The starting design is a 69-residue helical minibinder that sits against bacterial shikimate kinase, with its second helix at the center of the interface.

Target sequence: MTSSLFLIGPMGAGKTAVGRRLGKELGLQFYDTDLEIQEQTGVDIGFIFEKEGEVGFRQREAVAIERLTQLPSIVLATGGGAVLDPQNRHRLSQRGRVVYLRASITQQLRRTKLIANRPLLDGDSPEKTLAEIALQREPIYEEMADLTINTNGRKVPAVAAEIVSWVKGDR

Starting binder sequence: QPPPPSAAFSDQADFALVFMKFRGSGNREGVRELLPLLDAILRDSDDDDEDDPARKAFARFFRTLRRLQ

A model of the two together, with the target as the first chain:
């Protein structure tokens, strides 16, 4: 039986798309923690944040990760902030193999026409806030990773193929 | 026919976190700029097609956030 694969990394790294592709390529069921939370609650993630705040969302996220990581031989895409909870880190590291999908937010923004003409890194810009979140989390992703893959400028099938090759090489 | 995949769901919590931070601070300019910025972050740099299921799912999520303003 193939060990479970847990995808971690920042928003925009392609965790859901890569994870879905991996599930198909490896014959494993694919899950996504934010989708699981939405299905269990019946409401969008944004509504959960509005009604219960980040604290309420993180509690639901921890419940989802506990349940999903107990399933055998899955691919799981996790939210970018899931690793902030030490229990989530422990369960992901103990119950499967962790793949860090690395992405540079600055590189992604530079490639879009909407951002190239704007100095969006001033002061309290959304762009700077996203970069600060990424900086806070990057040491955690690096420490947890059994495999780190850079995703910038790469298509989903190519990223998935590299992960599949790694999975098969470590058997 | 299987339902469309929800390819971008793993990113929605981070978007919601940033959105609520700017809304809570009263930074209305930041809120207005956030949605195009987050959409740009989700685009694959090599994918010019706008029919990516992940982008479509995320656009629907963004519309939900805008209604919550």
């Amino acid at each position: 039986m193939t060990s479970s694969l847990f995808l971690i990394g920042p928003m925009g790294a392609g965790k859901t798309a890569v994870g879905r592709r991996l599930g198909k390529e490896l014959g494993l069921q694919f899950y996504d923690t934010d989708l699981e939370i939405q299905e269990q609650t019946g409401v969008d993630i944004g509504f959960i944040f509005e009604k219960e705040g980040e604290v309420g969302f993180r509690q639901r996220e921890a419940v989802a990760i506990e349940r999903l990581t107990q399933l055998p031989s899955i691919v799981l895409a996790t939210g970018g902030g899931a690793v902030l909870d030490p229990q989530n880190r422990h369960r992901l590291s103990q119950r499967g193999r962790v793949v860090y999908l690395r992405a540079s937010i600055t590189q992604q923004l530079r490639r879009t026409k909407l951002i190239a003409n704007r100095p969006l890194l001033d002061g309290d810009s959304p762009e700077k806030t996203l970069a600060e979140i990424a900086l806070q989390r990057e040491p955690i992703y690096e420490e947890m990773a059994d495999l780190t893959i850079n995703t910038n400028g790469r298509k989903v099938p190519a990223v998935a193929a590299e992960i599949v090759s790694w999975v098969k090489g470590d058997r | 026919q299987p339902p469309p995949p929800s390819a971008a769901f793993s990113d929605q919590a981070d978007f919601a976190l940033v959105f609520m931070k700017f809304r809570g601070s009263g930074n209305r300019e930041g809120v207005r700029e956030l949605l195009p910025l987050l959409d740009a972050i989700l685009r694959d740099s090599d994918d010019d097609d706008e029919d990516d299921p992940a982008r479509k799912a995320f656009a629907r999520f963004f519309r939900t956030l805008r209604r919550l303003q």

Along that helix, binder A13, A16, L17 and M20 gather around target F49, Q12 rests on target I45, and V18 meets target T129 and L130. Binder D11 and D14 form salt bridges with target K15 and R137, respectively, while the other helices touch the edges of the site. All structures and binding outcomes here are computer predictions, not measurements.

## Step 1: Position 7

Is A to D at position 7 likely to hurt the interaction with the target?

Result: No, it is predicted to help a great deal. In the first helix, alanine only grazes target T16 and A17, whereas aspartate settles against target G14. Glycine-rich loops often accommodate negative groups, which may explain the gain even as binder S10 and A13 lose backbone hydrogen bonds. This design becomes the current lead.

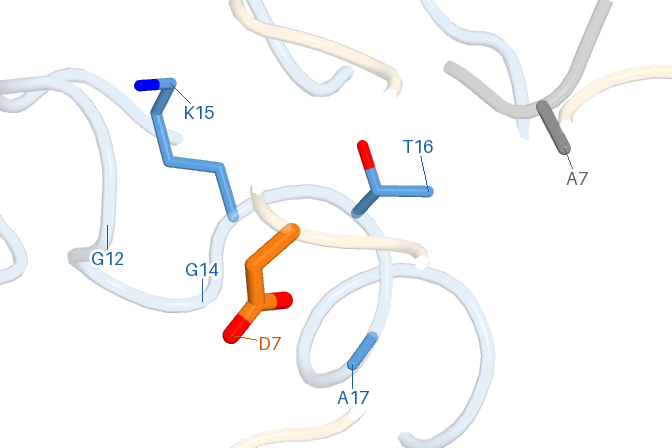
A to D at position 7 near target G14, T16 and A17, with the old binder overlaid on the new pose, the old side chain gray, the new one orange and target residues blue. Each close-up shows one of several predicted models, with close polar atoms joined by dashes; the discussion ignores those that don't recur across predictions.

## Step 2: Positions 12 and 68

Is binding worse or better with Q to D at position 12 and L to A at position 68?

Result: Far worse, in the prediction. Binder Q12 lies against target I45, and L68, in the fourth helix, against target E50. With both shortened, the binder cannot be placed reliably, so contacts cannot tell us which substitution is responsible. Neither is kept.

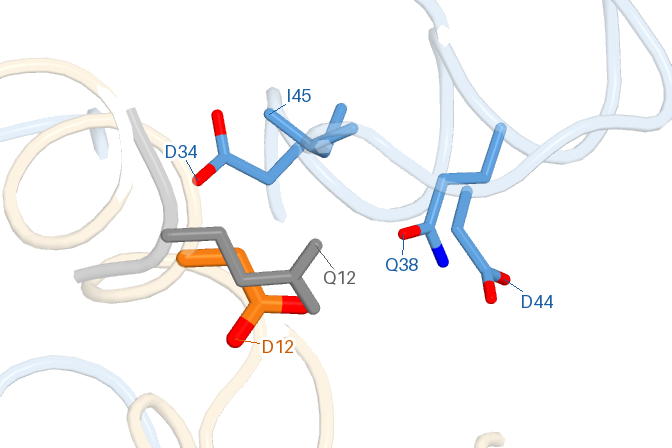
Q to D at position 12, with target D34, Q38 and I45.

## Step 3: Position 18

Would the binder bind better or worse after V to F at position 18?

Result: Much worse, as modelled. Valine fits against target P126, T129 and L130. Phenylalanine keeps these neighbors and adds target M11, L114 and I133, but binder F15 loses target L130 and binder E33 loses target P126. The ring may be too bulky to fit without disturbing nearby packing. Valine stays.

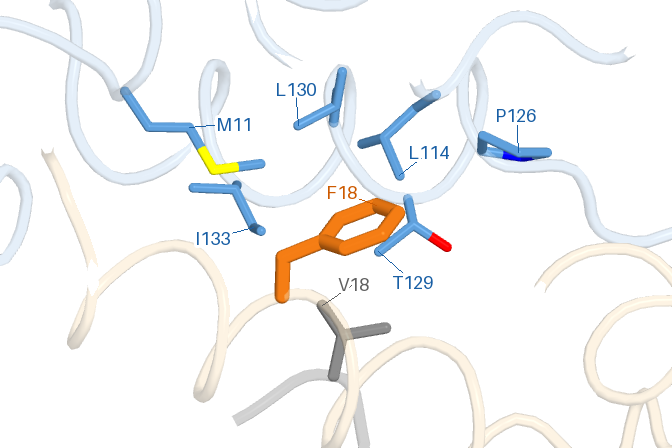
V to F at position 18, among target M11, P126, T129 and L130.

## Step 4: Position 61

Should we expect F to T at position 61 to hurt the interaction?

Result: No, predicted binding improves. The fourth-helix phenylalanine leans on target I45 and G46, while threonine hydrogen-bonds to the backbone of I45. A small polar group seems to suit this spot, though a new salt bridge from binder E33 to target R118 may contribute. T61 joins the current lead.

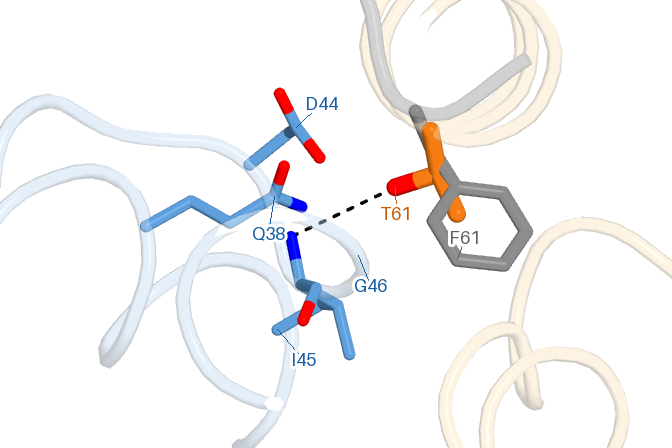
F to T at position 61, beside target I45 and G46.

## Step 5: Positions 13 and 64

Is binding worse or better with A to F at position 13 and T to H at position 64?

Result: Computed binding is far worse. In the current lead, A13 tucks against target F49 and F57, and T64 hydrogen-bonds to target D44. The variant has no dependable placement. Crowding at 13 or a lost bond at 64 could be responsible, and both substitutions are dropped.

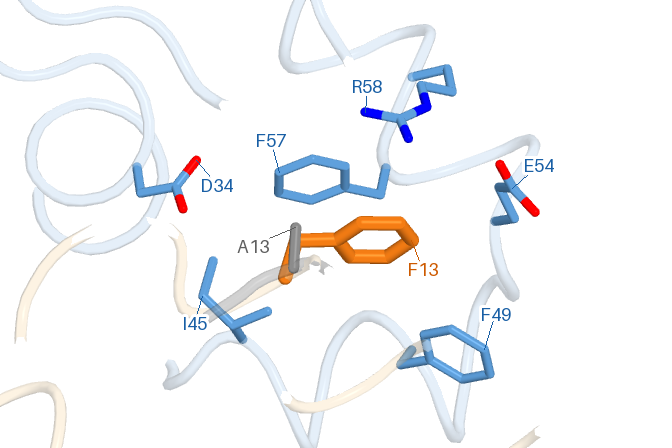
A to F at position 13, near target D34, F49 and F57.

## Step 6: Position 54

Would the binder hold better or worse after A to Y at position 54?

Result: Neither; the prediction is about the same. Alanine, in the fourth helix, hardly reaches target R20 and L35. Tyrosine covers both, along with target T16, F30 and D32, so broader contact alone does not ensure a gain. The current lead stands.

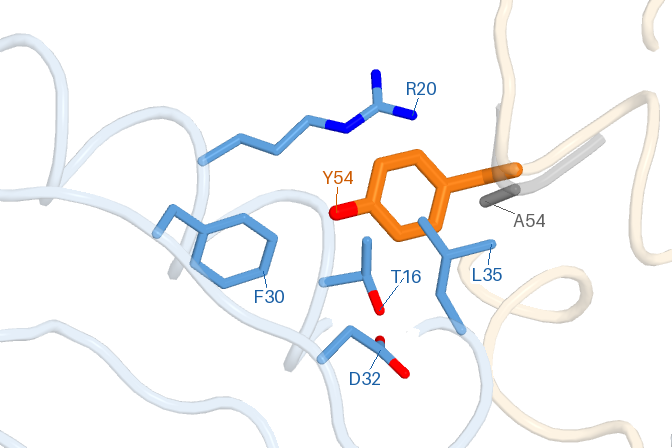
A to Y at position 54, with target R20, F30 and L35.

## Step 7: Positions 8 and 10

Are A to Y at position 8 and S to G at position 10 likely to hurt?

Result: No, together they are expected to help. A8 has no lasting contact, but tyrosine reaches target G12. Serine rests on target T16, which glycine only brushes. Glycine may let the binder's loop adjust, as A13 regains its backbone hydrogen bond to target D34 and T61 bonds to target Q38. We cannot divide the credit, and both carry forward.

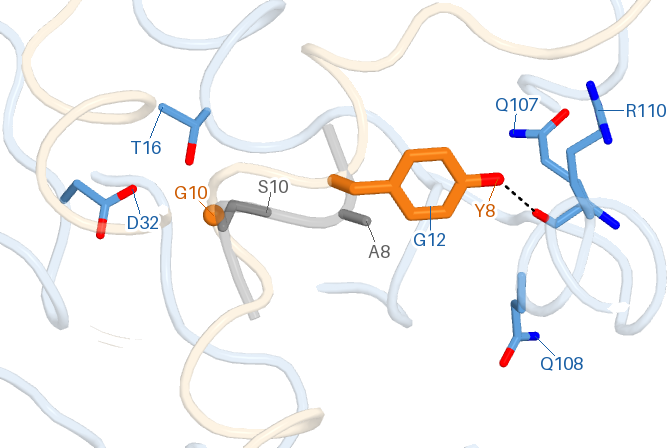
A to Y at position 8 and S to G at position 10, near target G12, T16 and D32.

## Step 8: Positions 7 and 11

Is binding worse or better with D to A at position 7 and D to S at position 11?

Result: Neither; modelled binding is roughly unchanged. Position 7 trades target G14 for G12. Serine at 11 still touches target M11 but loses the salt bridge to K15 and the hydrogen bond to G12. Given step 1, this tolerance is surprising, and the contacts do not explain it. Both aspartates remain.

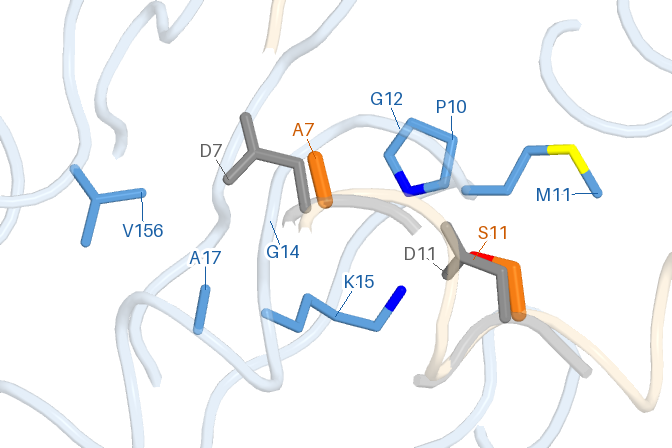
D to A at position 7 and D to S at position 11, with target M11, G12, G14 and K15.

## Step 9: Positions 13 and 54

Would the binder bind better or worse after A to S at position 13 and A to Y at position 54?

Result: Better, by prediction. Serine preserves alanine's contacts with target F57 and D34 and adds a side-chain hydrogen bond to D34. Tyrosine again spreads over the patch around target F30. Since it made little difference alone in an earlier design, serine is the likelier contributor, though untested by itself. Both enter the current lead.

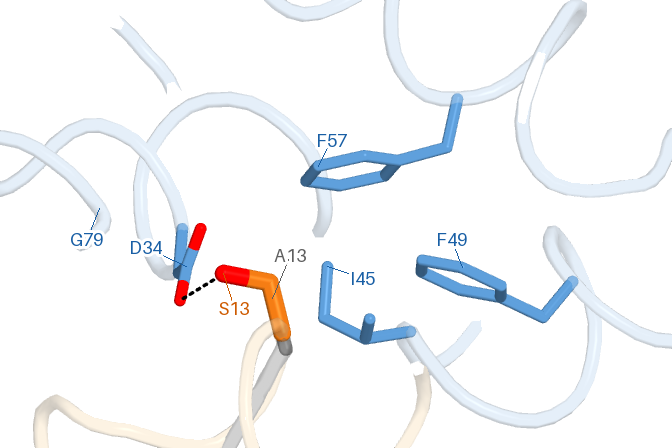
A to S at position 13, beside target D34 and F57.

## Step 10: Position 20

Is M to F at position 20 likely to weaken the interaction?

Result: No, it is predicted to stay about the same. Both side chains lie against target F49 and E50, suggesting that the ring offers little that methionine does not already supply. M20 is retained.

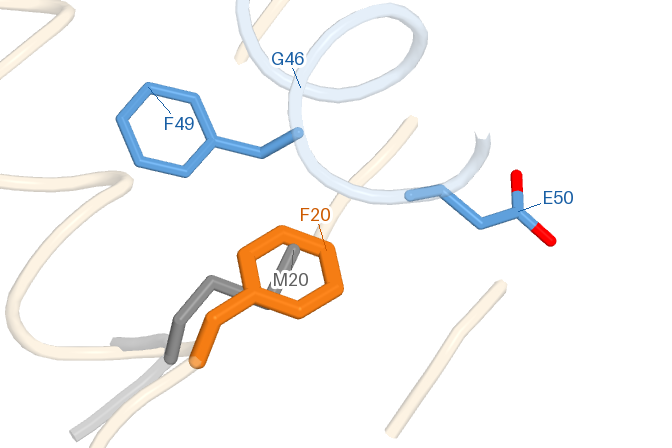
M to F at position 20, next to target F49 and E50.

## Step 11: Positions 1 and 33

Is binding worse or better with Q to Y at position 1 and E to M at position 33?

Result: Predicted binding is much worse. Q1 skims target R110, while tyrosine finds no stable partner. In the third helix, methionine keeps glutamate's contact with target P126 and adds L109, I115 and L130. However, binder P3 and P5 lose their hold around target R110 and R111, which may outweigh the new packing. Either substitution could be responsible, and neither is kept.

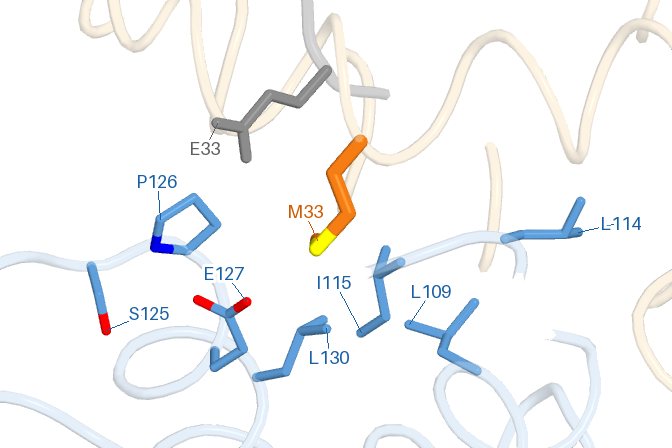
E to M at position 33, among target L109, I115, P126 and L130.

## Step 12: Positions 22 and 44

Would the binder do better or worse after F to L at position 22 and D to E at position 44?

Result: Better, as computed. Phenylalanine touches target S125, P126 and T129, and leucine only P126. The longer acid at binder position 44 moves its salt bridge from target R111 to R110, where binder P3 gains a backbone hydrogen bond and Y8 gains packing. That rearrangement may underlie the improvement. The pair carries forward, their separate effects unknown.

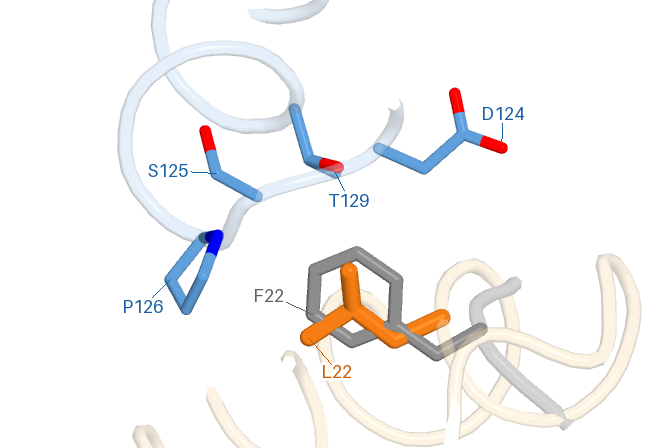
F to L at position 22, near target S125, P126 and T129.

## Step 13: Position 20

In this new background, is M to F at position 20 likely to hurt?

Result: No, modelled binding is again similar. Methionine now touches only target F49, and phenylalanine also reaches target E50, with no evident benefit. Either hydrophobic side chain seems adequate, and the current lead keeps methionine.

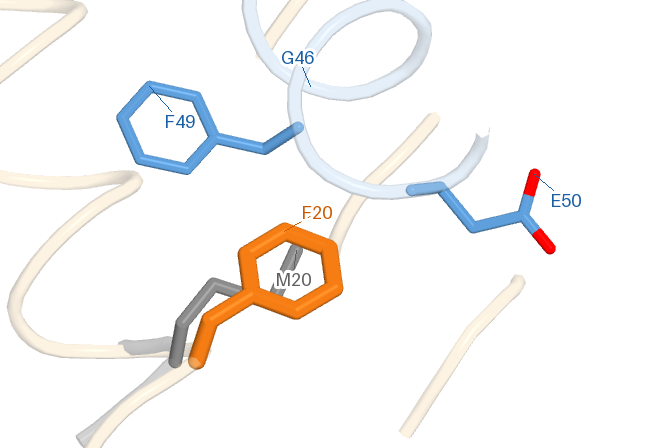
M to F at position 20, with target G46, F49 and E50.

## Step 14: Position 1

Is binding worse or better with Q to S at position 1?

Result: Neither; it is expected to be much the same. At the binder's tip, neither residue makes a persistent target contact, which probably explains the indifference. Q1 stays.

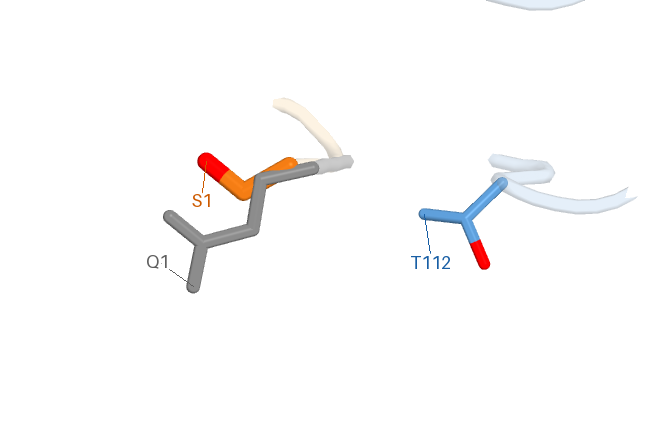
Q to S at position 1, with target T112.

## Step 15: Positions 12 and 37

Would the binder bind better or worse after Q to D at position 12 and L to E at position 37?

Result: Far worse, the prediction says. Aspartate keeps glutamine's contact with target I45 and hydrogen-bonds to target Q38. Leucine nestles against target L109 and R110, whereas glutamate merely grazes K113 and I115, and binder P2 and P3 also lose contacts. Lost hydrophobic packing or an extra charge near target D34 might be the cost. Both substitutions are discarded.

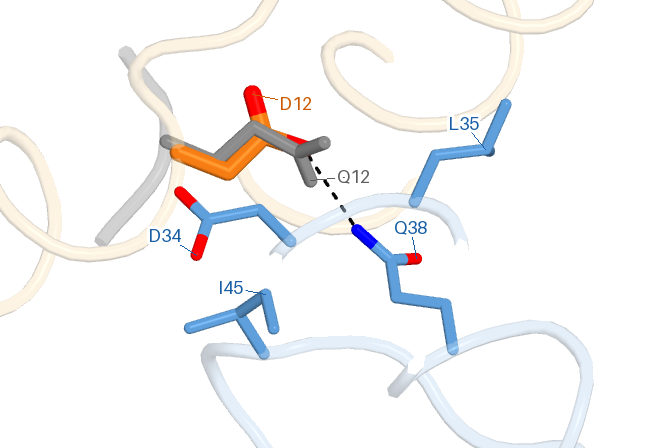
Q to D at position 12, beside target D34, Q38 and I45.

## Step 16: Positions 12 and 61

Are Q to R at position 12 and T to V at position 61 likely to hurt the interaction?

Result: Yes, predicted binding falls sharply. Q12 sits against target I45, and T61 hydrogen-bonds to target Q38 and the I45 backbone. Arginine adds bulk and charge, and valine lacks threonine's hydroxyl. Either could matter, but the variant gives no trustworthy arrangement to inspect. The current lead is unchanged.

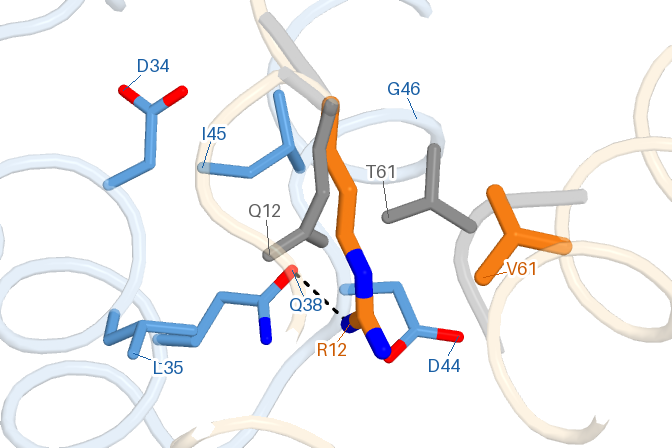
Q to R at position 12 and T to V at position 61, near target Q38, I45 and G46.

## What the target asks of a binder

The best design comes from step 12 and is predicted to bind far better than the start, with a confidently modelled interface. Its new residues are D7, Y8, G10, S13, L22, E44, Y54 and T61.

Final binder sequence: QPPPPSDYFGDQSDFALVFMKLRGSGNREGVRELLPLLDAILRESDDDDEDDPYRKAFARTFRTLRRLQ

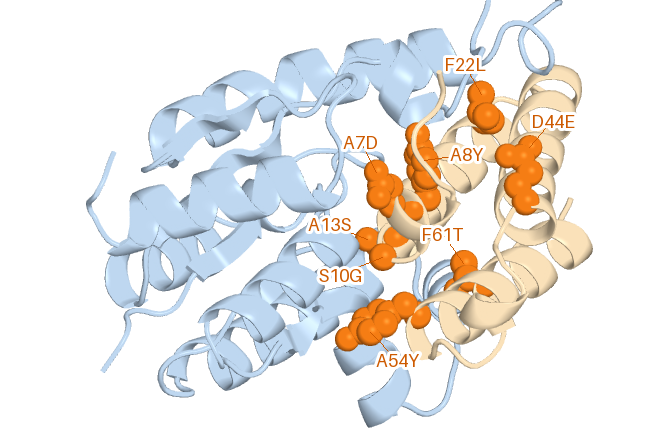
The final complex, with the target pale blue, the binder pale orange and side chains that differ from the start as orange spheres.

The predictions favor a central helix with modestly sized hydrophobic side chains: A16, L17 and M20 on target F49, V18 on target T129 and L130, and L22 on target P126. They also favor small hydroxyl-bearing residues, with threonine at 61 bonding to target I45 and Q38 and, probably, serine at 13 bonding to target D34.

Around this core, the favored design places aspartate at 7 beside target G14 and acids at 11, 14 and 44 opposite target K15, R137 and R110, although those at 7 and 11 can be replaced together once Y8 and G10 are present. Tyrosine at 8 spans target G12 and R110, and leucine at 37 rests on target L109.

Extra bulk alone offers little at 20 or 54, and the predictions argue clearly against phenylalanine at 18. More tentatively, because these come from paired substitutions, they favor avoiding a charge at 12 or 37, a large ring at 13, and the loss of the polar groups at 33, 61 and 64.